Biochemist: The target is the DUF4825 domain-containing protein from Desulfotruncus arcticus.

Target sequence: MLQYKSPYIGDASNVSNLLNELPFGEYKNKISLDTEKEPYGLSADYDLTQFHESDMDFIYKTILRNSAVLFSLIENLDTIRYNIKMGNSSYNYEFTRSSLEKIYFDQDLREYSRDQGEFAKLISFKDIPSLLPRPR

Starting minibinder: MDEELKEEIIERVREILAEVSNPEVRELFLEYVRAMLRGDEDAWKEVRRQITDREDYEKFADLAFILTIFVRVERREQ

Computed backbone of the complex, before any changes:
């Protein structure tokens, strides 16, 4: 995966190829880049219709980890938005580099892409709990 | 795959399995690992249905992420 390391979000082909290697890559439809001014953003559309709402904690944790990988490898990316379709339902999630660094990783995520040893620590990172509230 | 990455993945999988105290859940996790290594990336759906404890569910989500990355990286490098 270090082959996707880039200082710039503007390479749509590189970003799309990286997303294809991550979990749920086969369900990705469309990406959009917001690169006119900072904070630079990525929007990704997913069709997860074959999943159930009981899978949402699993989905949320997965896209959180995907976001950490994207922030580690794409050095000027600041925000990632996920637009998830599940049949007739839609779910929108947003992750920022600063919030992930502050809440979960306690370091600059770019540090994890310095070499393969550091990258292995990122993908094996433990204790990221699901944040979705349980229904009453 | 790079040997450092592979070694870290193997160690993390071993740690996850050791942290599962329920032997029936640990066997479910082992069945999942075997299914992923055979290329059945949809195996998580049936395994997830059988997990009722929140801590076990969180450990399974960690395992699924690591194994998915491992399998996709290995497949690409063939």
């Amino acid at each position: 995966m270090l082959q996707y390391k880039s200082p710039y979000i503007g390479d749509a082909s590189n970003v799309s190829n990286l997303l294809n290697e991550l979990p749920f890559g086969e369900y990705k439809n469309k990406i959009s880049l917001d690169t006119e001014k900072e904070p630079y953003g990525l929007s990704a559309d997913y069709d997860l219709t074959q999943f159930h709402e009981s899978d949402m904690d699993f989905i949320y944790k997965t896209i959180l980890r995907n976001s950490a990988v994207l922030f580690s490898l794409i050095e000027n990316l600041d925000t990632i938005r996920y637009n998830i379709k599940m049949g007739n339902s839609s779910y929108n999630y947003e992750f920022t580099r600063s919030s992930l660094e502050k809440i979960y990783f306690d370091q600059d995520l770019r540090e994890y892409s310095r070499d393969q040893g550091e990258f292995a620590k990122l993908i094996s990172f433990k204790d990221i709990p699901s944040l979705l509230p349980r229904p009453r | 795959m790079d040997e450092e990455l592979k070694e870290e993945i193997i160690e993390r999988v071993r740690e996850i399995l050791a942290e599962v105290s329920n032997p029936e859940v640990r066997e479910l996790f082992l069945e999942y690992v075997r299914a992923m290594l055979r290329g059945d990336e949809d195996a998580w759906k049936e395994v997830r249905r059988q997990i009722t404890d929140r801590e076990d569910y969180e450990k399974f989500a960690d395992l699924a992420f690591i194994l998915t990355i491992f399998v996709r990286v290995e497949r690409r490098e063939q």

Structural biologist: All the structures and binding effects we discuss are computed predictions, not measurements.

Biochemist: Should I expect the binder mutation R54Y to leave binding intact, or change it?

Structural biologist: Change it, for the worse, in the prediction. On helix 4, R54 sits near the like-charged target R134, whereas tyrosine finds no steady partner. Binder W44 also loses target F51 and F58, which may outweigh any relief from repulsion. The starting design remains our template.

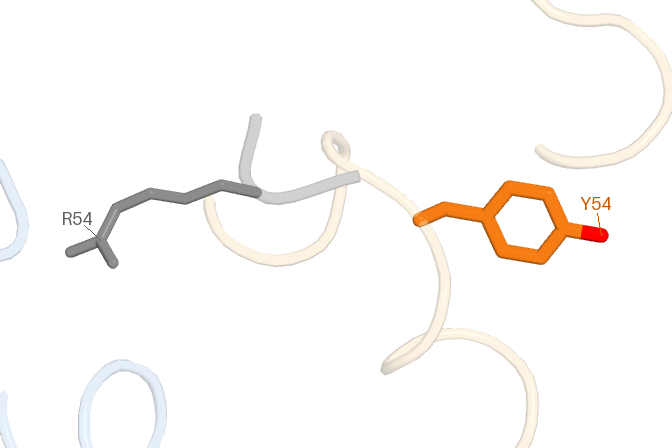
R54Y with the old binder overlaid on the new pose, old side chain gray and new orange; target residues, otherwise blue, are too distant to appear. Here and below, any dashes link polar atoms that lie close in one sampled model; the description keeps to bonds found in a majority of the models.

Biochemist: Is binding impaired by R48H?

Structural biologist: No, it's predicted to be preserved. This helix 3 position trades a salt bridge with target D55 for contact with target F58, while binder Y57 gains a hydrogen bond to D55, perhaps compensating. The template stays.

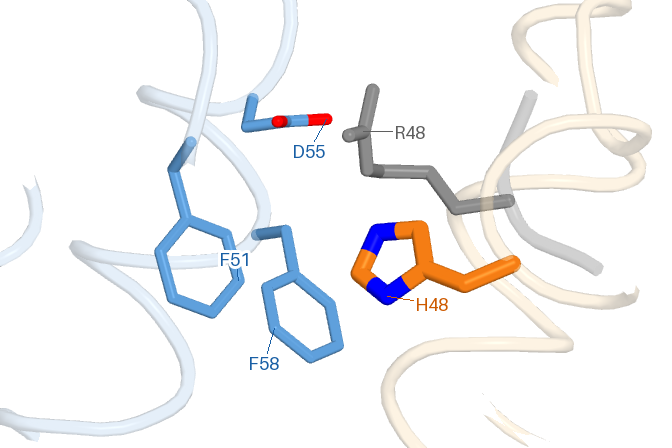
R48H, overlaid on the new pose, with target F51, D55 and F58.

Biochemist: Are R12A and E58D together expected to increase affinity?

Structural biologist: No; a decrease is expected. On helix 1, alanine gives up arginine's hydrogen bond to the target's S124 backbone and its contact with K126. On helix 4, the shorter aspartate loses target S130 and only grazes K61. This design alone can't apportion the blame.

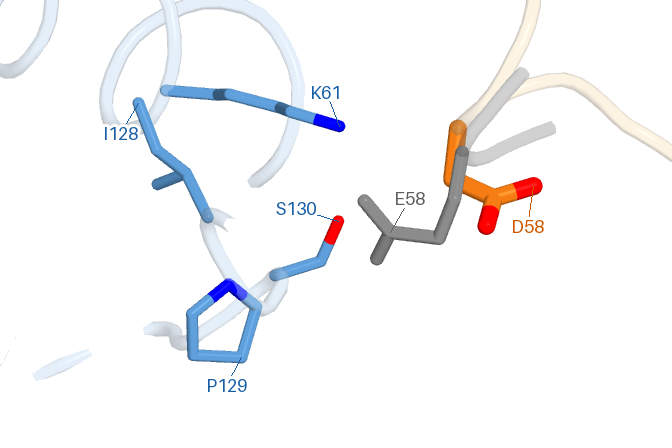
E58D with target K61, I128, P129 and S130.

Biochemist: Describe how the E58G variant binds compared with the template.

Structural biologist: It's predicted to bind more weakly. Glycine's backbone hydrogen-bonds to target K61, but the contact with target S130 goes again. Glycine's flexibility may also destabilize the helix.

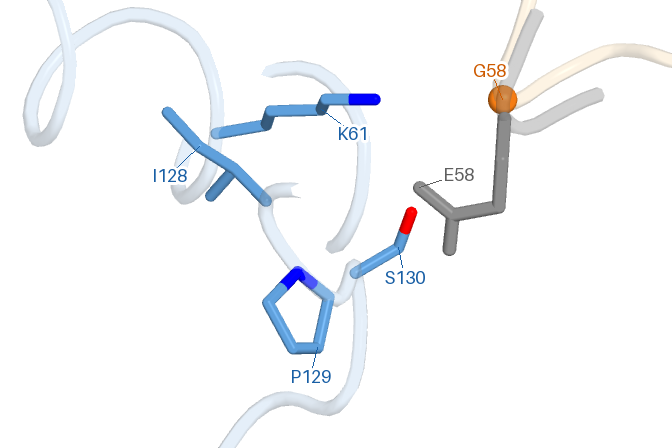
E58G with target K61, I128, P129 and S130.

Biochemist: Where would you sort I9F: stronger binder, weaker binder, or no change?

Structural biologist: No predicted change. Isoleucine on helix 1 just brushes target I123, while phenylalanine rests against both A120 and I123. The extra hydrophobic contact brings no evident benefit, so it isn't kept.

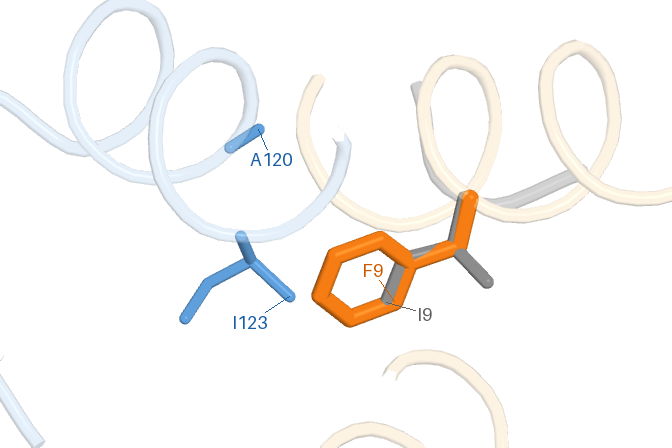
I9F with target A120 and I123.

Biochemist: Should I expect M1S to change binding?

Structural biologist: Yes, expect a change for the better. The binder's N-terminal methionine has no steady target contact. Serine lightly meets target Q116, and neighboring binder D2 now hydrogen-bonds to that glutamine. A small polar terminus may allow a better fit. This becomes the template.

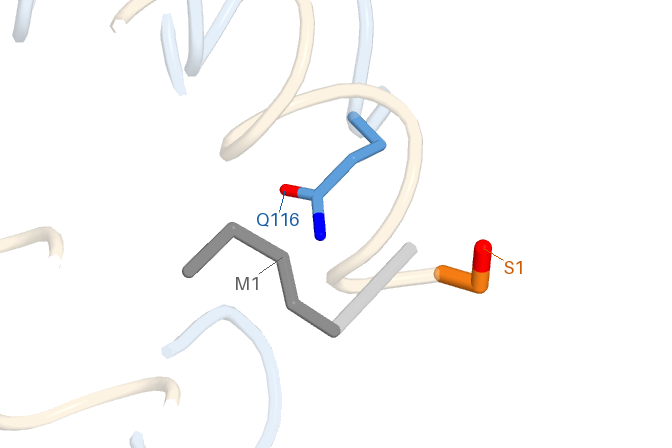
M1S, overlaid on the new pose, with target Q116.

Biochemist: Is binding impaired by W44Y?

Structural biologist: Yes, the prediction has it impaired. Tryptophan on helix 3 lies against target F51 and F58, whereas tyrosine holds no lasting contact. That aromatic patch seems to suit the larger ring system.

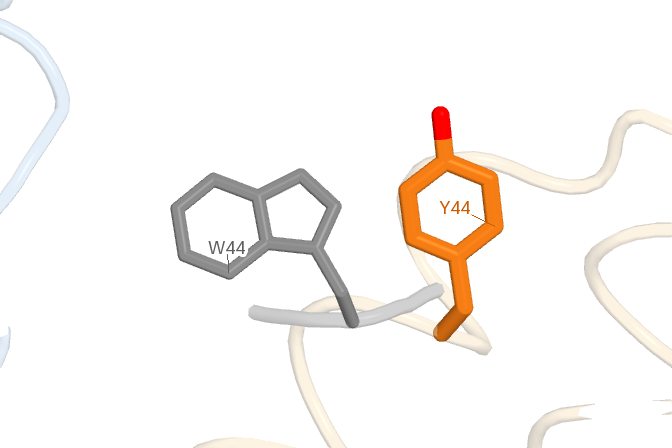
W44Y, overlaid on the new pose, with no target residue near enough to draw.

Biochemist: Is D2P with E8K expected to increase affinity?

Structural biologist: No; a large decrease is expected. Proline in the N-terminal loop forfeits the hydrogen bond to target Q116. Lysine on helix 1 still meets target A120 but loses glutamate's hydrogen bond to S124. Either loss could matter.

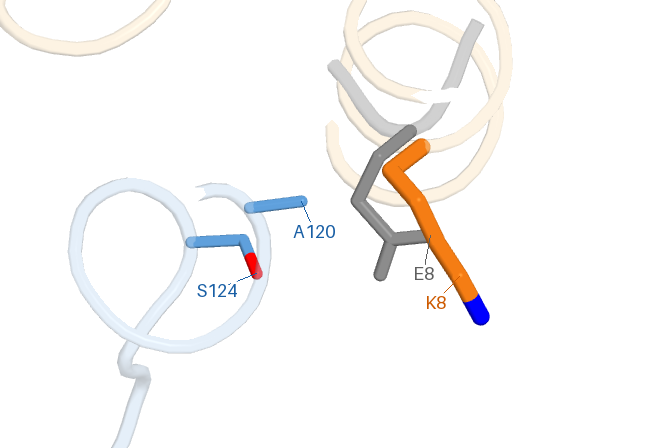
E8K with target A120 and S124.

Biochemist: How does the R76K variant bind compared with the template?

Structural biologist: Far more weakly, as modelled. Both side chains form a salt bridge from helix 4 to target E21, but lysine hydrogen-bonds to target Y4 instead of Q3. Charge alone apparently can't replace arginine's reach and hydrogen-bonding geometry.

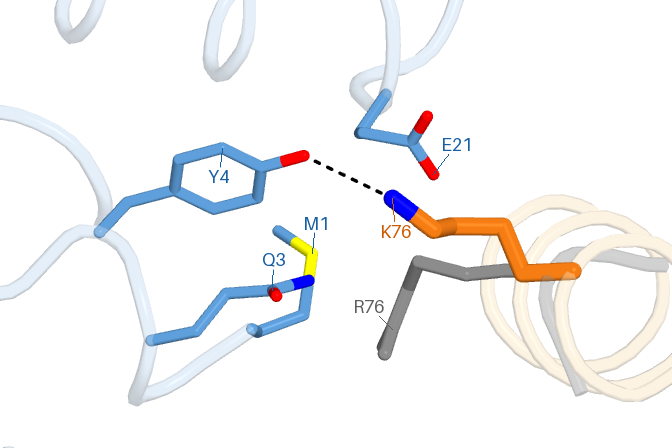
R76K with target Q3, Y4 and E21.

Biochemist: Sort A61Y with R72K: stronger, weaker, or no change?

Structural biologist: Predicted stronger. Both sit on helix 4. Alanine meets only target F58, while tyrosine spans D57, F58 and K61. Lysine keeps the salt bridge to target E26 and hydrogen-bonds to the target backbone at N20 instead of L22. Neither earns the credit alone, and both enter the template.

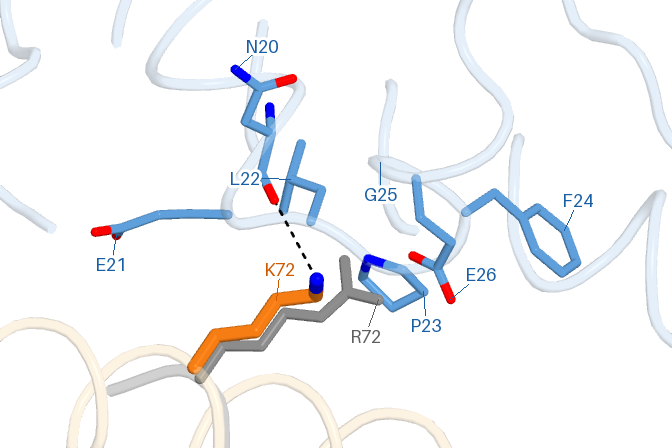
R72K with target N20, E21, L22 and E26.

Biochemist: Should K45F leave binding intact, or change it?

Structural biologist: The computed change is for the better. Lysine on helix 3 hydrogen-bonds to target Q50; phenylalanine instead settles against Q50 and F51, plausibly extending the aromatic cluster around binder W44. It joins the template.

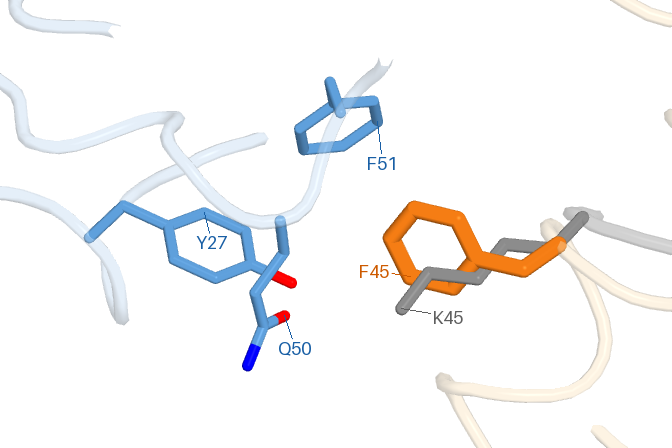
K45F with target Y27, Q50 and F51.

Biochemist: Is binding impaired by E41K with A64L?

Structural biologist: Yes, severely, in the prediction. Lysine on helix 3 replaces a like charge near target E26 with a direct contact, and position 64 on helix 4 meets target F58 either way. Those contacts don't explain the drop. Leucine might crowd the interface, since binder I69 loses target P23, but the mutations aren't separated.

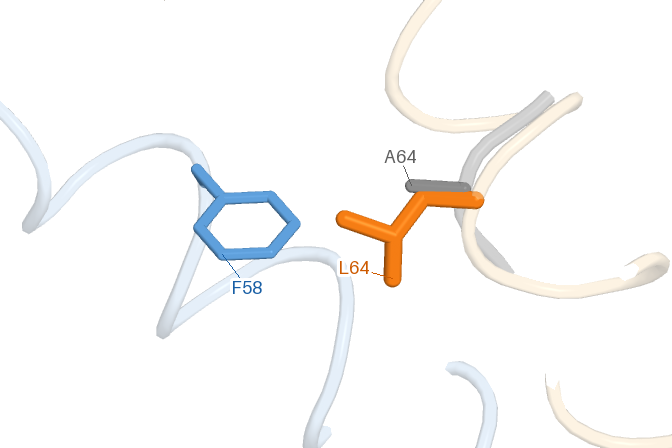
A64L with target F58.

Biochemist: Is E4T with R76H expected to increase affinity?

Structural biologist: No; no change is expected. Threonine on helix 1 keeps glutamate's contact with target Q116. Histidine loses the salt bridge to target E21 but retains the hydrogen bond to Q3. That bond may be the more important one, though E4T could mask a cost. The template stays.

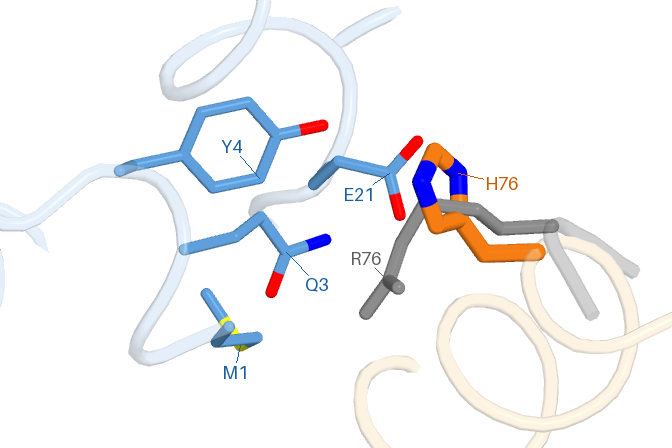
R76H with target Q3, Y4 and E21.

Biochemist: Describe how R12A alone compares with the template.

Structural biologist: It's predicted to bind about equally. Arginine lies along target S124 and K126, while alanine only skims S124, and binder E19 gains a salt bridge to K126. This points to E58D as the earlier pair's problem, although the template has since changed. R12 stays.

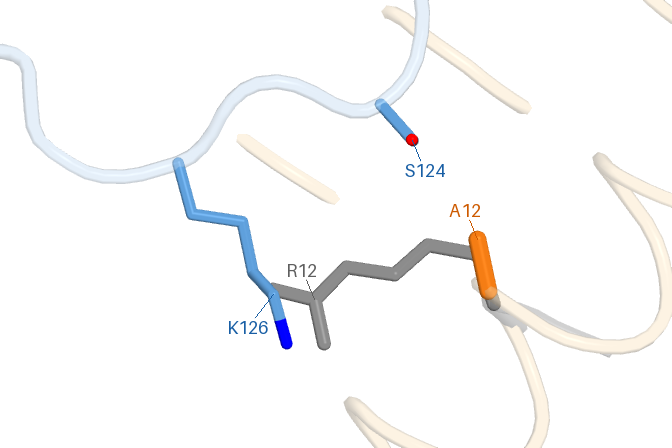
R12A with target S124 and K126.

Biochemist: Which bin for R76L: stronger, weaker, or no change?

Structural biologist: Predicted weaker. Leucine still touches target E21 but forms neither the salt bridge nor the hydrogen bond to target Q3. Lysine also lacks the Q3 bond, which supports its importance.

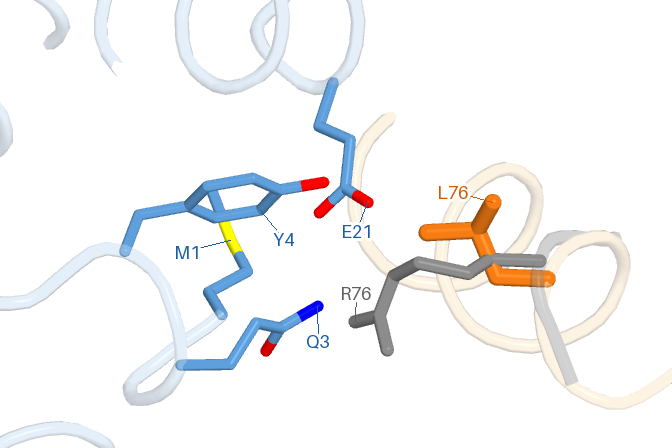
R76L with target Q3, Y4 and E21.

Biochemist: Should I expect I69F to leave binding intact, or change it?

Structural biologist: Expect a large change for the worse. Isoleucine on helix 4 nestles against target P23 and I123. Phenylalanine adds target M1 and L22, but binder D2 and L5 lose target M1, and binder E4 loses target Q116. The bulkier ring may displace the binder's N-terminal end.

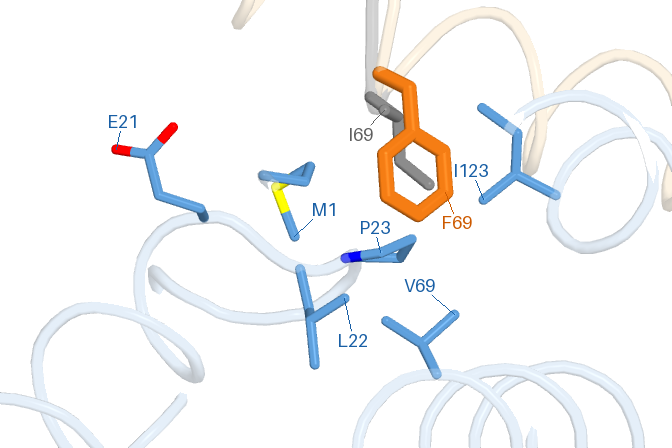
I69F with target M1, L22, P23 and I123.

Biochemist: Which design is best overall?

Structural biologist: The one carrying M1S, K45F, A61Y and R72K. It's predicted to bind far better than the start, with a confidently modelled interface.

Final sequence: SDEELKEEIIERVREILAEVSNPEVRELFLEYVRAMLRGDEDAWFEVRRQITDREDYEKFYDLAFILTIFVKVERREQ

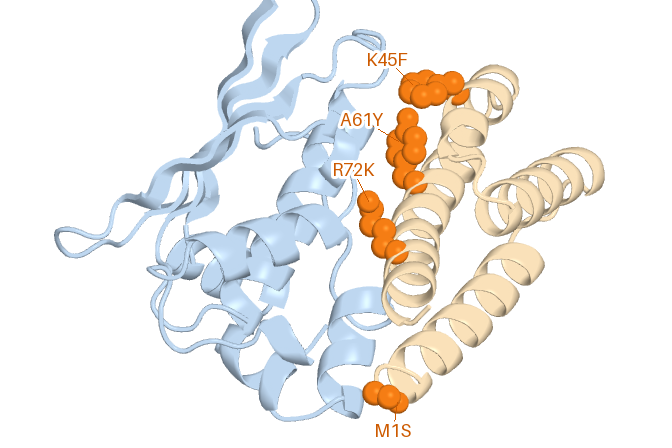
The final complex, with the target pale blue, the binder pale orange and side chains that differ from the start as orange spheres.

Biochemist: What does this target want from a binder?

Structural biologist: The predictions favor aromatics against target F51 and F58: tryptophan at binder position 44, phenylalanine at 45, and tyrosine at 61, though that one is only assessed alongside K72. Binder L5, F65 and I69 cover the hydrophobic surface around target P23 and I123, with isoleucine preferred over phenylalanine at 69.

Around these patches, they favor specific polar partners: serine at 1 near target Q116, a positive side chain at 72 for target E26, and a hydrogen-bonding residue at 76, such as arginine, that reaches target Q3.

They disfavor tyrosine at binder positions 44 or 54, glycine and possibly aspartate at 58, lysine or leucine at 76, and the pairs D2P with E8K and E41K with A64L. Added bulk appears useful only where it leaves the rest of the interface seated.